Fitting a nanobody to a DUF6318 protein

A surface that mixes nonpolar and charged side chains poses a double problem: a binder must cover the greasy groups without cutting the charges off from water or a polar partner. The DUF6318 domain-containing protein of Sediminihabitans luteus presented such a site, spread over strands and neighboring loops. All structures and outcomes here were computed, not measured, with effects on binding predicted by scoring modelled interfaces.

Target sequence: MLATGGCTGGGAAQGAASPPASSAPTVSGSSEPTATTVTPTPAATPTATGTAVKPVRPADLDRTDARGAEAAATYFLELYPYVMATGDTAEWDAMTFEKTCEFCTKISDAALAYSAGGKSVTGGDVHLGAVERLSKDSLTGIYPVRVNIRQDDSTLLDSSGSTIQVLEGISSTLIVETVRDDTGWLVAAVSVDA

Starting nanobody: QVQLVESGGGLVQPGGSLRLSCAASRSISSFLLVGWYRQAPGKERESVASHTFLGRIKYADSVKGRFTISRDNAKNTVYLQMNSLKPEDTAVYYCTTRESALSRLSWGQGTQVTVSS

Here is the predicted structure of the unmutated complex.
């Protein structure tokens, strides 16, 4: 019986307030307590860097099925450090369904604001771990994709190159809700998987 | 959570028309789906019409060509225009919405539509 009685699990309505995706990188006042023992995935080819190099569009982005959705989700997350480092939001915005994805628009707005203010972000490389295609939602046409990520520490710099803030990296599991229309893959939402 | 209130139901003769409205308590422009379900006495609830955020519209076969779903985002209102009504359309009609592919549908209280001669 589903007449009413919403679950209060509407975390998606909060715009996927992921700590690494907020307009300001995660604020950390301490550098010592997180001695990270990292066992990175060997051959971390999906590692997104915070350099000026734009990620290459994967061939699977042309697919129309769940494998295409996975490619869209992972490519979109790999764009994040590039967008933050350069302010080049064109590809990010082209893949954003603005009306539903608050996470997407907040990142775009932050990247543009930093660039306009002469600020830049360095570091913050994104490393993708396990990727899982969830069941397609037949009502909306959405393919949800669960992605484990680890983000390196990042540094926000002012226009003179001086450090404004050092931001601690995090590990998180995200749900990227993708959908394909006539123009290609769009991201309708990004949220933290509890 | 969004509250949904349906109106426009009532008693109508076969061949008649009704327009159902569903007022939402907040903006529907960001919702992934708006739609209508119905439940006739002794039957399970069934989808009647849906309208996704990308503009895709789906109708149950039994109503295709007779019913039209629409939305007015400025008024936060979803409509169901029902023409050429038949006795088998008699049911409680529920407005529904979905904000995320992983969430369940939100439901209104329902409005009764009765088609009888």
């Amino acid at each position: 019986m589903l007449a009413t009685g919403g679950c209060t699990g509407g975390g998606a309505a909060q715009g996927a307030a992921s700590p690494p995706a907020s307009s300001a990188p995660t604020v950390s006042g301490s550098s010592e307590p997180t001695a990270t023992t990292v066992t990175p995935t060997p051959a971390a080819t999906p590692t997104a860097t915070g350099t000026a190099v734009k990620p290459v569009r994967p061939a699977d982005l042309d697919r129309t099925d769940a494998r295409g959705a996975e490619a869209a989700a992972t490519y979109f997350l790999e764009l994040y450090p590039y967008v933050m480092a350069t302010g080049d939001t064109a590809e990010w915005d082209a893949m954003t369904f603005e009306k539903t994805c608050e996470f997407c628009t907040k990142i775009s707005d932050a990247a543009l604001a930093y660039s306009a203010g002469g600020k830049s972000v360095t570091g913050g490389d994104v490393h993708l771990g396990a990727v899982e295609r969830l069941s397609k939602d037949s009502l909306t046409g959405i393919y949800p994709v669960r992605v484990n990520i680890r983000q390196d520490d990042s540094t926000l710099l002012d226009s003179s190159g001086s450090t404004i803030q050092v931001l601690e990296g995090i590990s998180s599991t995200l749900i990227v809700e993708t959908v394909r229309d006539d123009t290609g893959w769009l991201v309708a939402a990004v949220s933290v998987d509890a | 959570q969004v509250q949904l209130v349906e109106s426009g139901g009532g008693l109508v003769q076969p061949g008649g028309s009704l327009r159902l409205s569903c007022a939402a308590s907040r903006s529907i422009s960001s919702f992934l789906l708006v739609g209508w379900y119905r439940q006739a006495p002794g039957k399970e609830r069934e989808s009647v019409a849906s309208h996704t955020f990308l503009g895709r519209i789906k109708y149950a076969d039994s109503v295709k060509g007779r019913f039209t779903i629409s939305r007015d985002n400025a008024k936060n209102t979803v409509y169901l225009q029902m023409n050429s009504l038949k006795p088998e359309d008699t049911a409680v009609y529920y407005c529904t919405t979905r904000e995320s592919a992983l969430s369940r549908l939100s439901w209104g209280q329902g409005t009764q539509v009765t088609v009888s001669s």

Residues are numbered sequentially along each chain, not by an antibody convention. In the starting model, binder Phe53 in CDR2 lay against target Phe97, Thr100, Ile142, Val179 and Ala188. Binder Leu32 and Leu33 in CDR1 met the target loop spanning Leu139 to Ile142, while CDR3 reached target Asp137, Pro144, Ile175 and Glu177. This nanobody was the first working design, and each trial was made from and compared with the working design of the time.

Trial 1 combined L32S and F53N and was far inferior by the score. Binder Leu32 had touched target Thr100, Thr140 and Ile142, beside the patch under binder Phe53, and the variant could not be placed reliably. Two small polar side chains probably supplied too little nonpolar surface, although their effects could not be separated.

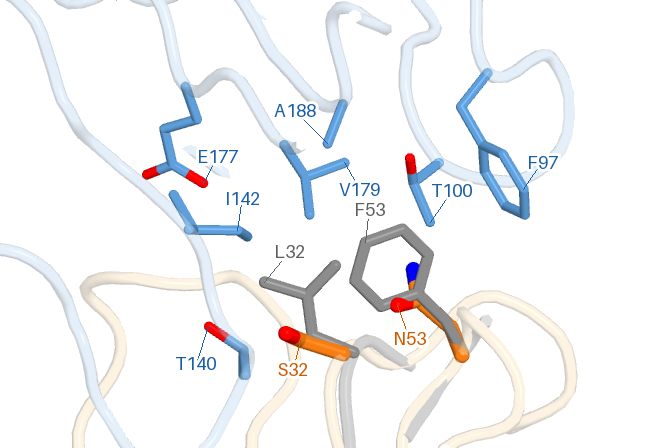
F53N and L32S are laid onto the earlier pose near target Phe97, Thr100 and Ile142, with old side chains gray, new ones orange and target residues blue. Only one of the repeated predictions is pictured each time, with dashes for its possible hydrogen bonds; the text goes by what most predictions agree on, which may be fewer bonds.

In trial 2, S30M with L105V also proved far inferior. Binder Ser30 had only grazed target Lys99 and Thr100, while binder Leu105 had rested on target Leu139. No dependable pose emerged, so added bulk in CDR1 and shortened reach in CDR3 both remained possible causes.

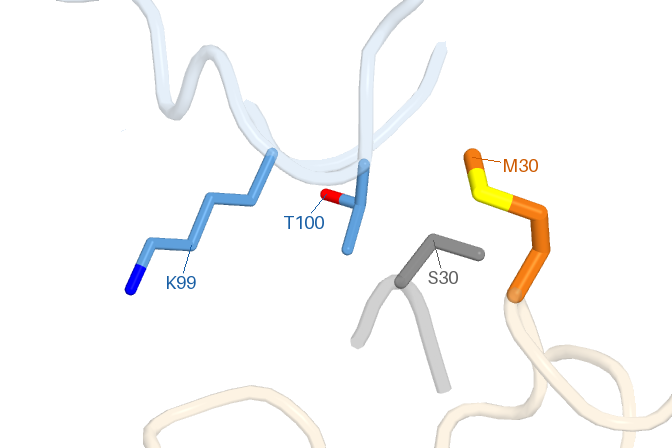
S30M is shown beside target Lys99 and Thr100.

Trial 3 introduced R104W in CDR3, and the result was far inferior by the score. Binder Arg104 had made no lasting contact with the target, and the variant's placement was uncertain. The contacts did not explain the loss, and the starting nanobody remained the working design.

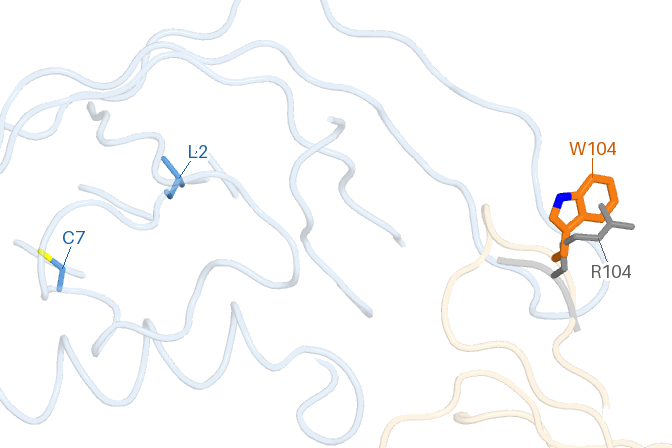
R104W is shown with target Leu2 and Cys7.

R56K, in trial 4, was superior by the score and entered the working design. Binder Arg56 in CDR2 had formed a hydrogen bond to the backbone of target Arg180, whereas lysine kept the positive charge but found no regular partner. That bond was apparently dispensable, though its loss did not account for the gain.

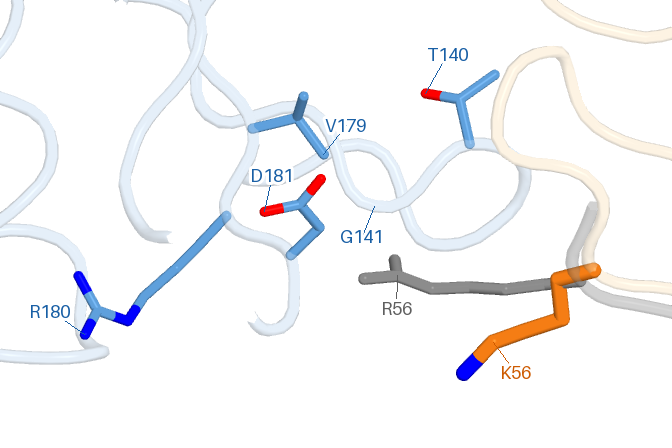
R56K is shown near target Val179, Arg180 and Asp181.

Trial 5 paired E99K with L102V in CDR3 and gave a superior design, so both were carried forward. Binder Glu99 had lacked a stable contact, while Lys99 brushed target Glu102, suggesting that the charge reversal suited this acidic neighbor. Binder Val102 retained the leucine's contacts with target Pro144 and Ile175. Elsewhere, binder Ser30 settled against target Thr100, and binder Leu32 left target Thr140. Neither substitution could be credited alone.

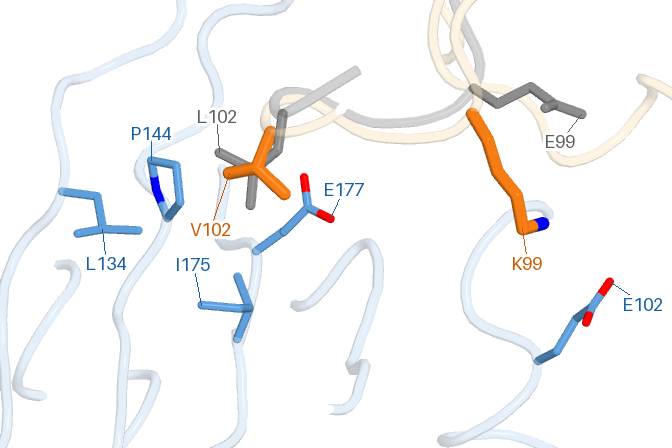
L102V and E99K are shown with target Glu102, Pro144 and Ile175.

With K58H and A101L, trial 6 was superior by the score, and both substitutions were kept. Binder Lys58 had skimmed target Ser138, whereas His58 lay against target Leu139. Binder Leu101 preserved alanine's contacts with target Asp137 and Ile142 and its backbone hydrogen bond to target Glu177, and now also packed against that glutamate. Binder Thr52 gained contact with target Leu139 too.

The added packing plausibly outweighed what was lost: the salt bridge from binder Arg98 to target Asp137, and the contacts of binder Ser30 and Val102 with target Thr100 and Pro144, respectively.

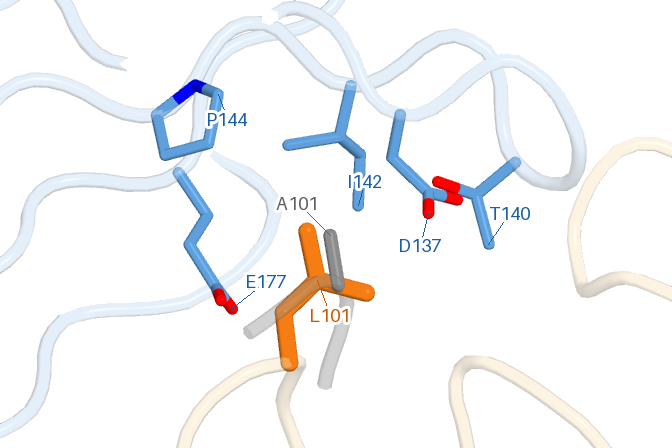
A101L is shown among target Asp137, Ile142, Pro144 and Glu177.

Trial 7 tested F31Y, which was far inferior by the score. Binder Phe31 in CDR1 had touched target Thr100 only lightly. Tyrosine held no persistent contact, and binder Thr52 parted from target Leu139. So large a penalty for one hydroxyl was hard to explain by direct contacts, and may have reflected a change in loop shape.

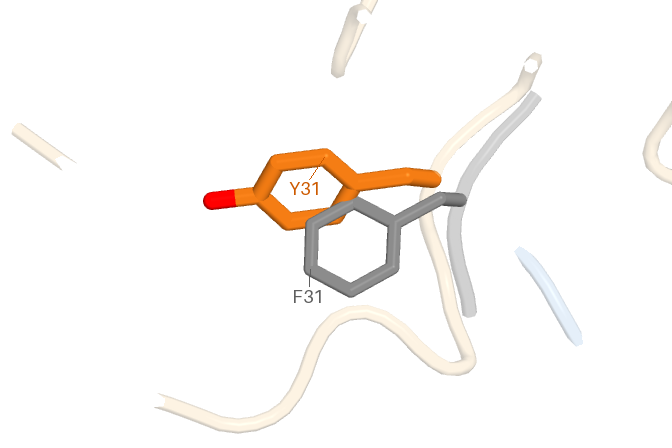
F31Y is shown with no target residue close enough to be drawn.

R26K and S30L, in trial 8, left the score essentially unchanged and were not adopted. In the working design, binder Arg26 formed a salt bridge with target Glu102. Lys26 lost it, while binder Leu30 leaned on that glutamate, replacing serine's faint contacts with target Lys99 and Thr100. The changes may have cancelled, or each may have mattered little.

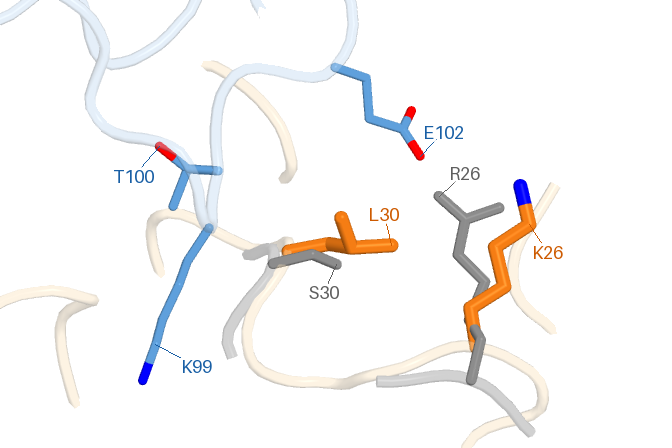
S30L and R26K are shown near target Lys99, Thr100 and Glu102.

Trial 9 joined F31I to F53M and was far inferior. It removed two aromatic rings from the binder, one at the margin near target Thr100 and one on the patch around target Phe97. The model gave no trustworthy arrangement of the complex, and this trial alone could not show which ring mattered.

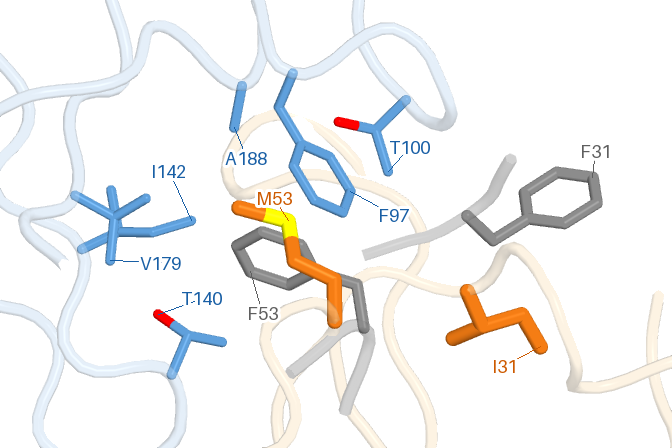
F53M and F31I are shown with target Phe97, Thr100, Ile142 and Val179.

In trial 10, R26K together with L32S was far inferior by the score. The salt bridge to target Glu102 disappeared again, and binder Ser32 merely grazed target Thr140, where leucine had covered target Thr100 and Ile142. Binder Leu33 and Thr52 also lost target Leu139. A restored bridge from binder Arg98 to target Asp137 and a contact between binder Leu101 and target Pro144 did not compensate. Because R26K had been tolerated in trial 8, albeit with another partner, serine was the likelier cause.

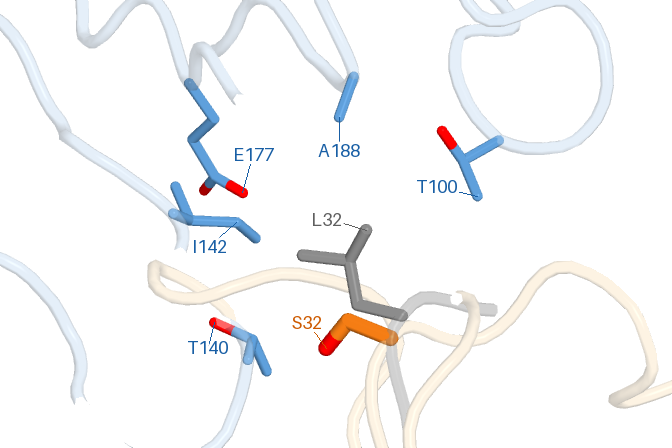
L32S is shown beside target Thr100, Thr140 and Ile142.

Trial 11, comprising F31L and V102T, was inferior to the working design. Binder Leu31 touched target Thr100 as lightly as phenylalanine had. Binder Thr102 kept valine's contact with target Ile175 and added a backbone hydrogen bond to target Glu177 and a hydrogen bond to target Ser191. Polar groups give up water to form such bonds, so these may have brought little net benefit, or the missing ring at position 31 may have outweighed them.

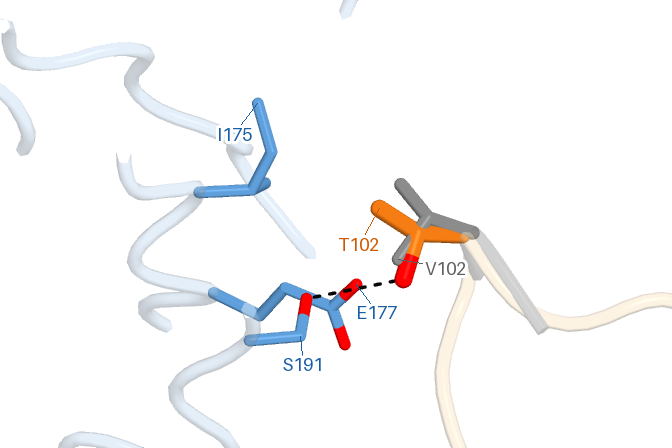
V102T is shown with target Ile175, Glu177 and Ser191.

F53M alone, in trial 12, was about level by the score and was not kept. Binder Met53 held target Phe97, Thr100 and Ala188 but gave up Ile142 and Val179, while binder Leu54 took up contact with the latter. A flexible nonpolar chain could evidently stand in for the ring. This pointed to F31I as the damaging substitution in trial 9, at least in the presence of Met53.

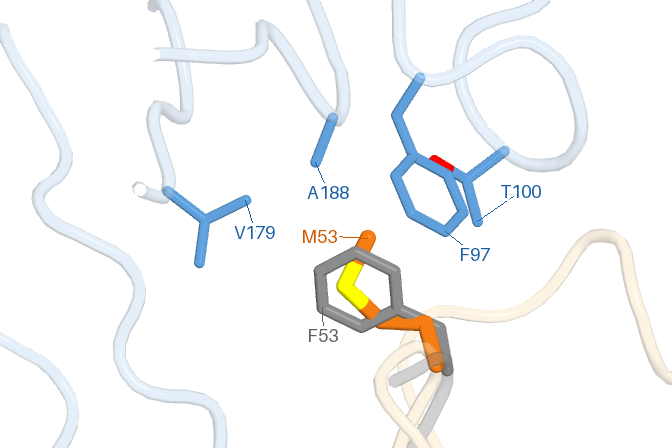
F53M is shown near target Phe97, Thr100, Val179 and Ala188, with the old binder laid onto the new pose.

Trial 13 made the substitution T52S, which was superior by the score and joined the working design. Serine touched target Leu139 and Thr140 just as threonine had. Meanwhile, binder Lys56 came against target Leu139, and binder Ser100 formed a hydrogen bond to target Glu177. Removing a methyl group may have let CDR2 sit more comfortably against the target loop.

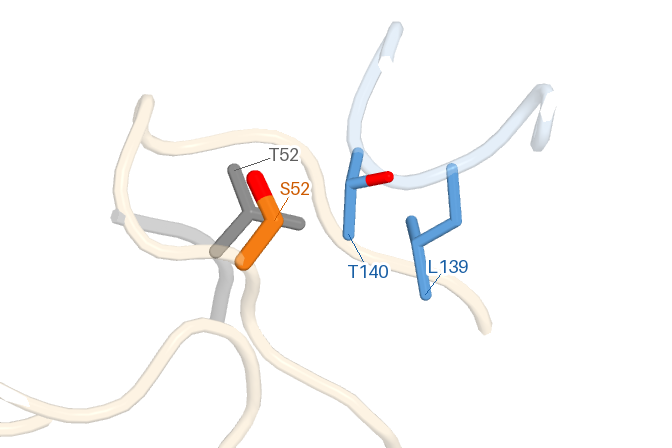
T52S is shown beside target Leu139 and Thr140.

L32Y made the design of trial 14 far inferior. Tyrosine retained leucine's contacts with target Thr100 and Ile142, reached target Ala188 and Glu177, and formed a hydrogen bond to the glutamate. However, binder Ser52 lost target Leu139 and Thr140, and binder Lys56 also lost Leu139. The larger ring probably won its contacts at the cost of displacing CDR2.

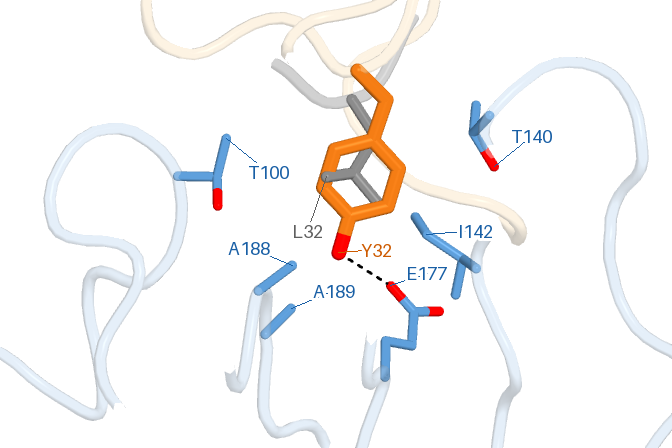
L32Y is shown among target Thr100, Ile142, Glu177 and Ala188.

Trial 15 combined L32I with L54Q and was superior by the score, so both were retained. Binder Ile32 added target Thr140 to leucine's contacts with Thr100 and Ile142. Binder Gln54 lay on target Val179, whereas Leu54 had lain on target Phe97. Binder Leu101 gained target Pro144, while binder Ser52 and Lys56 released target Leu139 and binder Ser100 lost its bond to target Glu177. Isoleucine's branching may have fitted better, and glutamine may have suited the edge of the patch, but neither was tested alone.

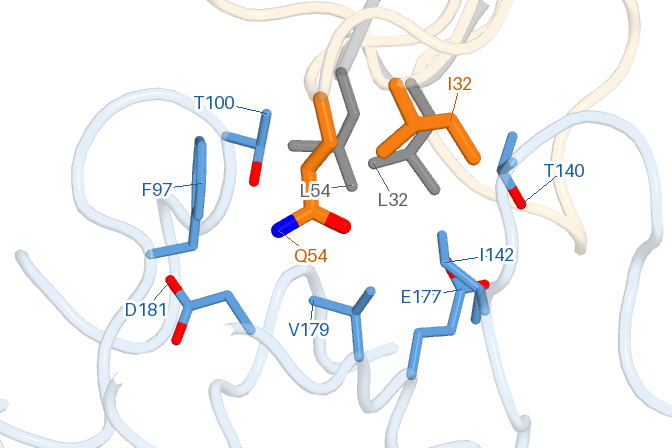
L32I and L54Q are shown with target Phe97, Thr100, Thr140, Ile142 and Val179.

This design was the best overall, far superior to the start by the score, and its interface was predicted with confidence. It carried L32I, T52S, L54Q, R56K, K58H, E99K, A101L and L102V.

Final nanobody: QVQLVESGGGLVQPGGSLRLSCAASRSISSFILVGWYRQAPGKERESVASHSFQGKIHYADSVKGRFTISRDNAKNTVYLQMNSLKPEDTAVYYCTTRKSLVSRLSWGQGTQVTVSS

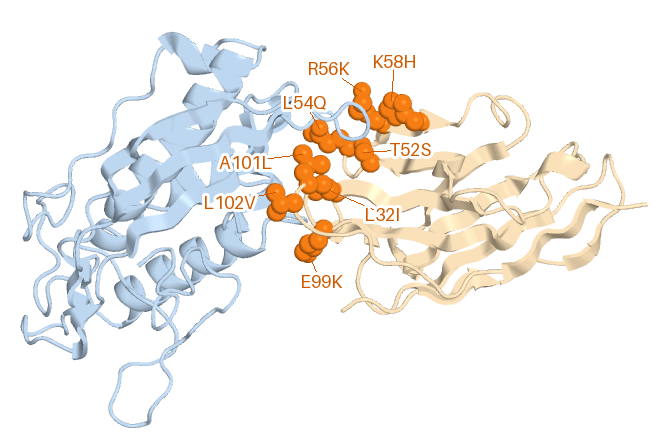
The final complex is shown with the target pale blue, the binder pale orange and side chains that differ from the start as orange spheres.

The predictions favored a largely nonpolar interface shared among all three binder loops. In CDR1, medium aliphatic side chains at positions 32 and 33 covered target Thr100, Leu139, Thr140 and Ile142. In CDR2, phenylalanine or methionine at 53 suited the patch around target Phe97, while a small serine at 52 and histidine at 58 met target Thr140 and Leu139. In CDR3, leucine at 101 and valine at 102 covered target Ile142, Pro144 and Ile175, with a backbone hydrogen bond to target Glu177.

The predictions also favored keeping binder Phe31 and Arg104 despite their scant contact with the target. They disfavored designs with serine or tyrosine at binder position 32, and extra hydrogen bonds or salt bridges did not improve predicted binding in designs that gave up nonpolar packing elsewhere.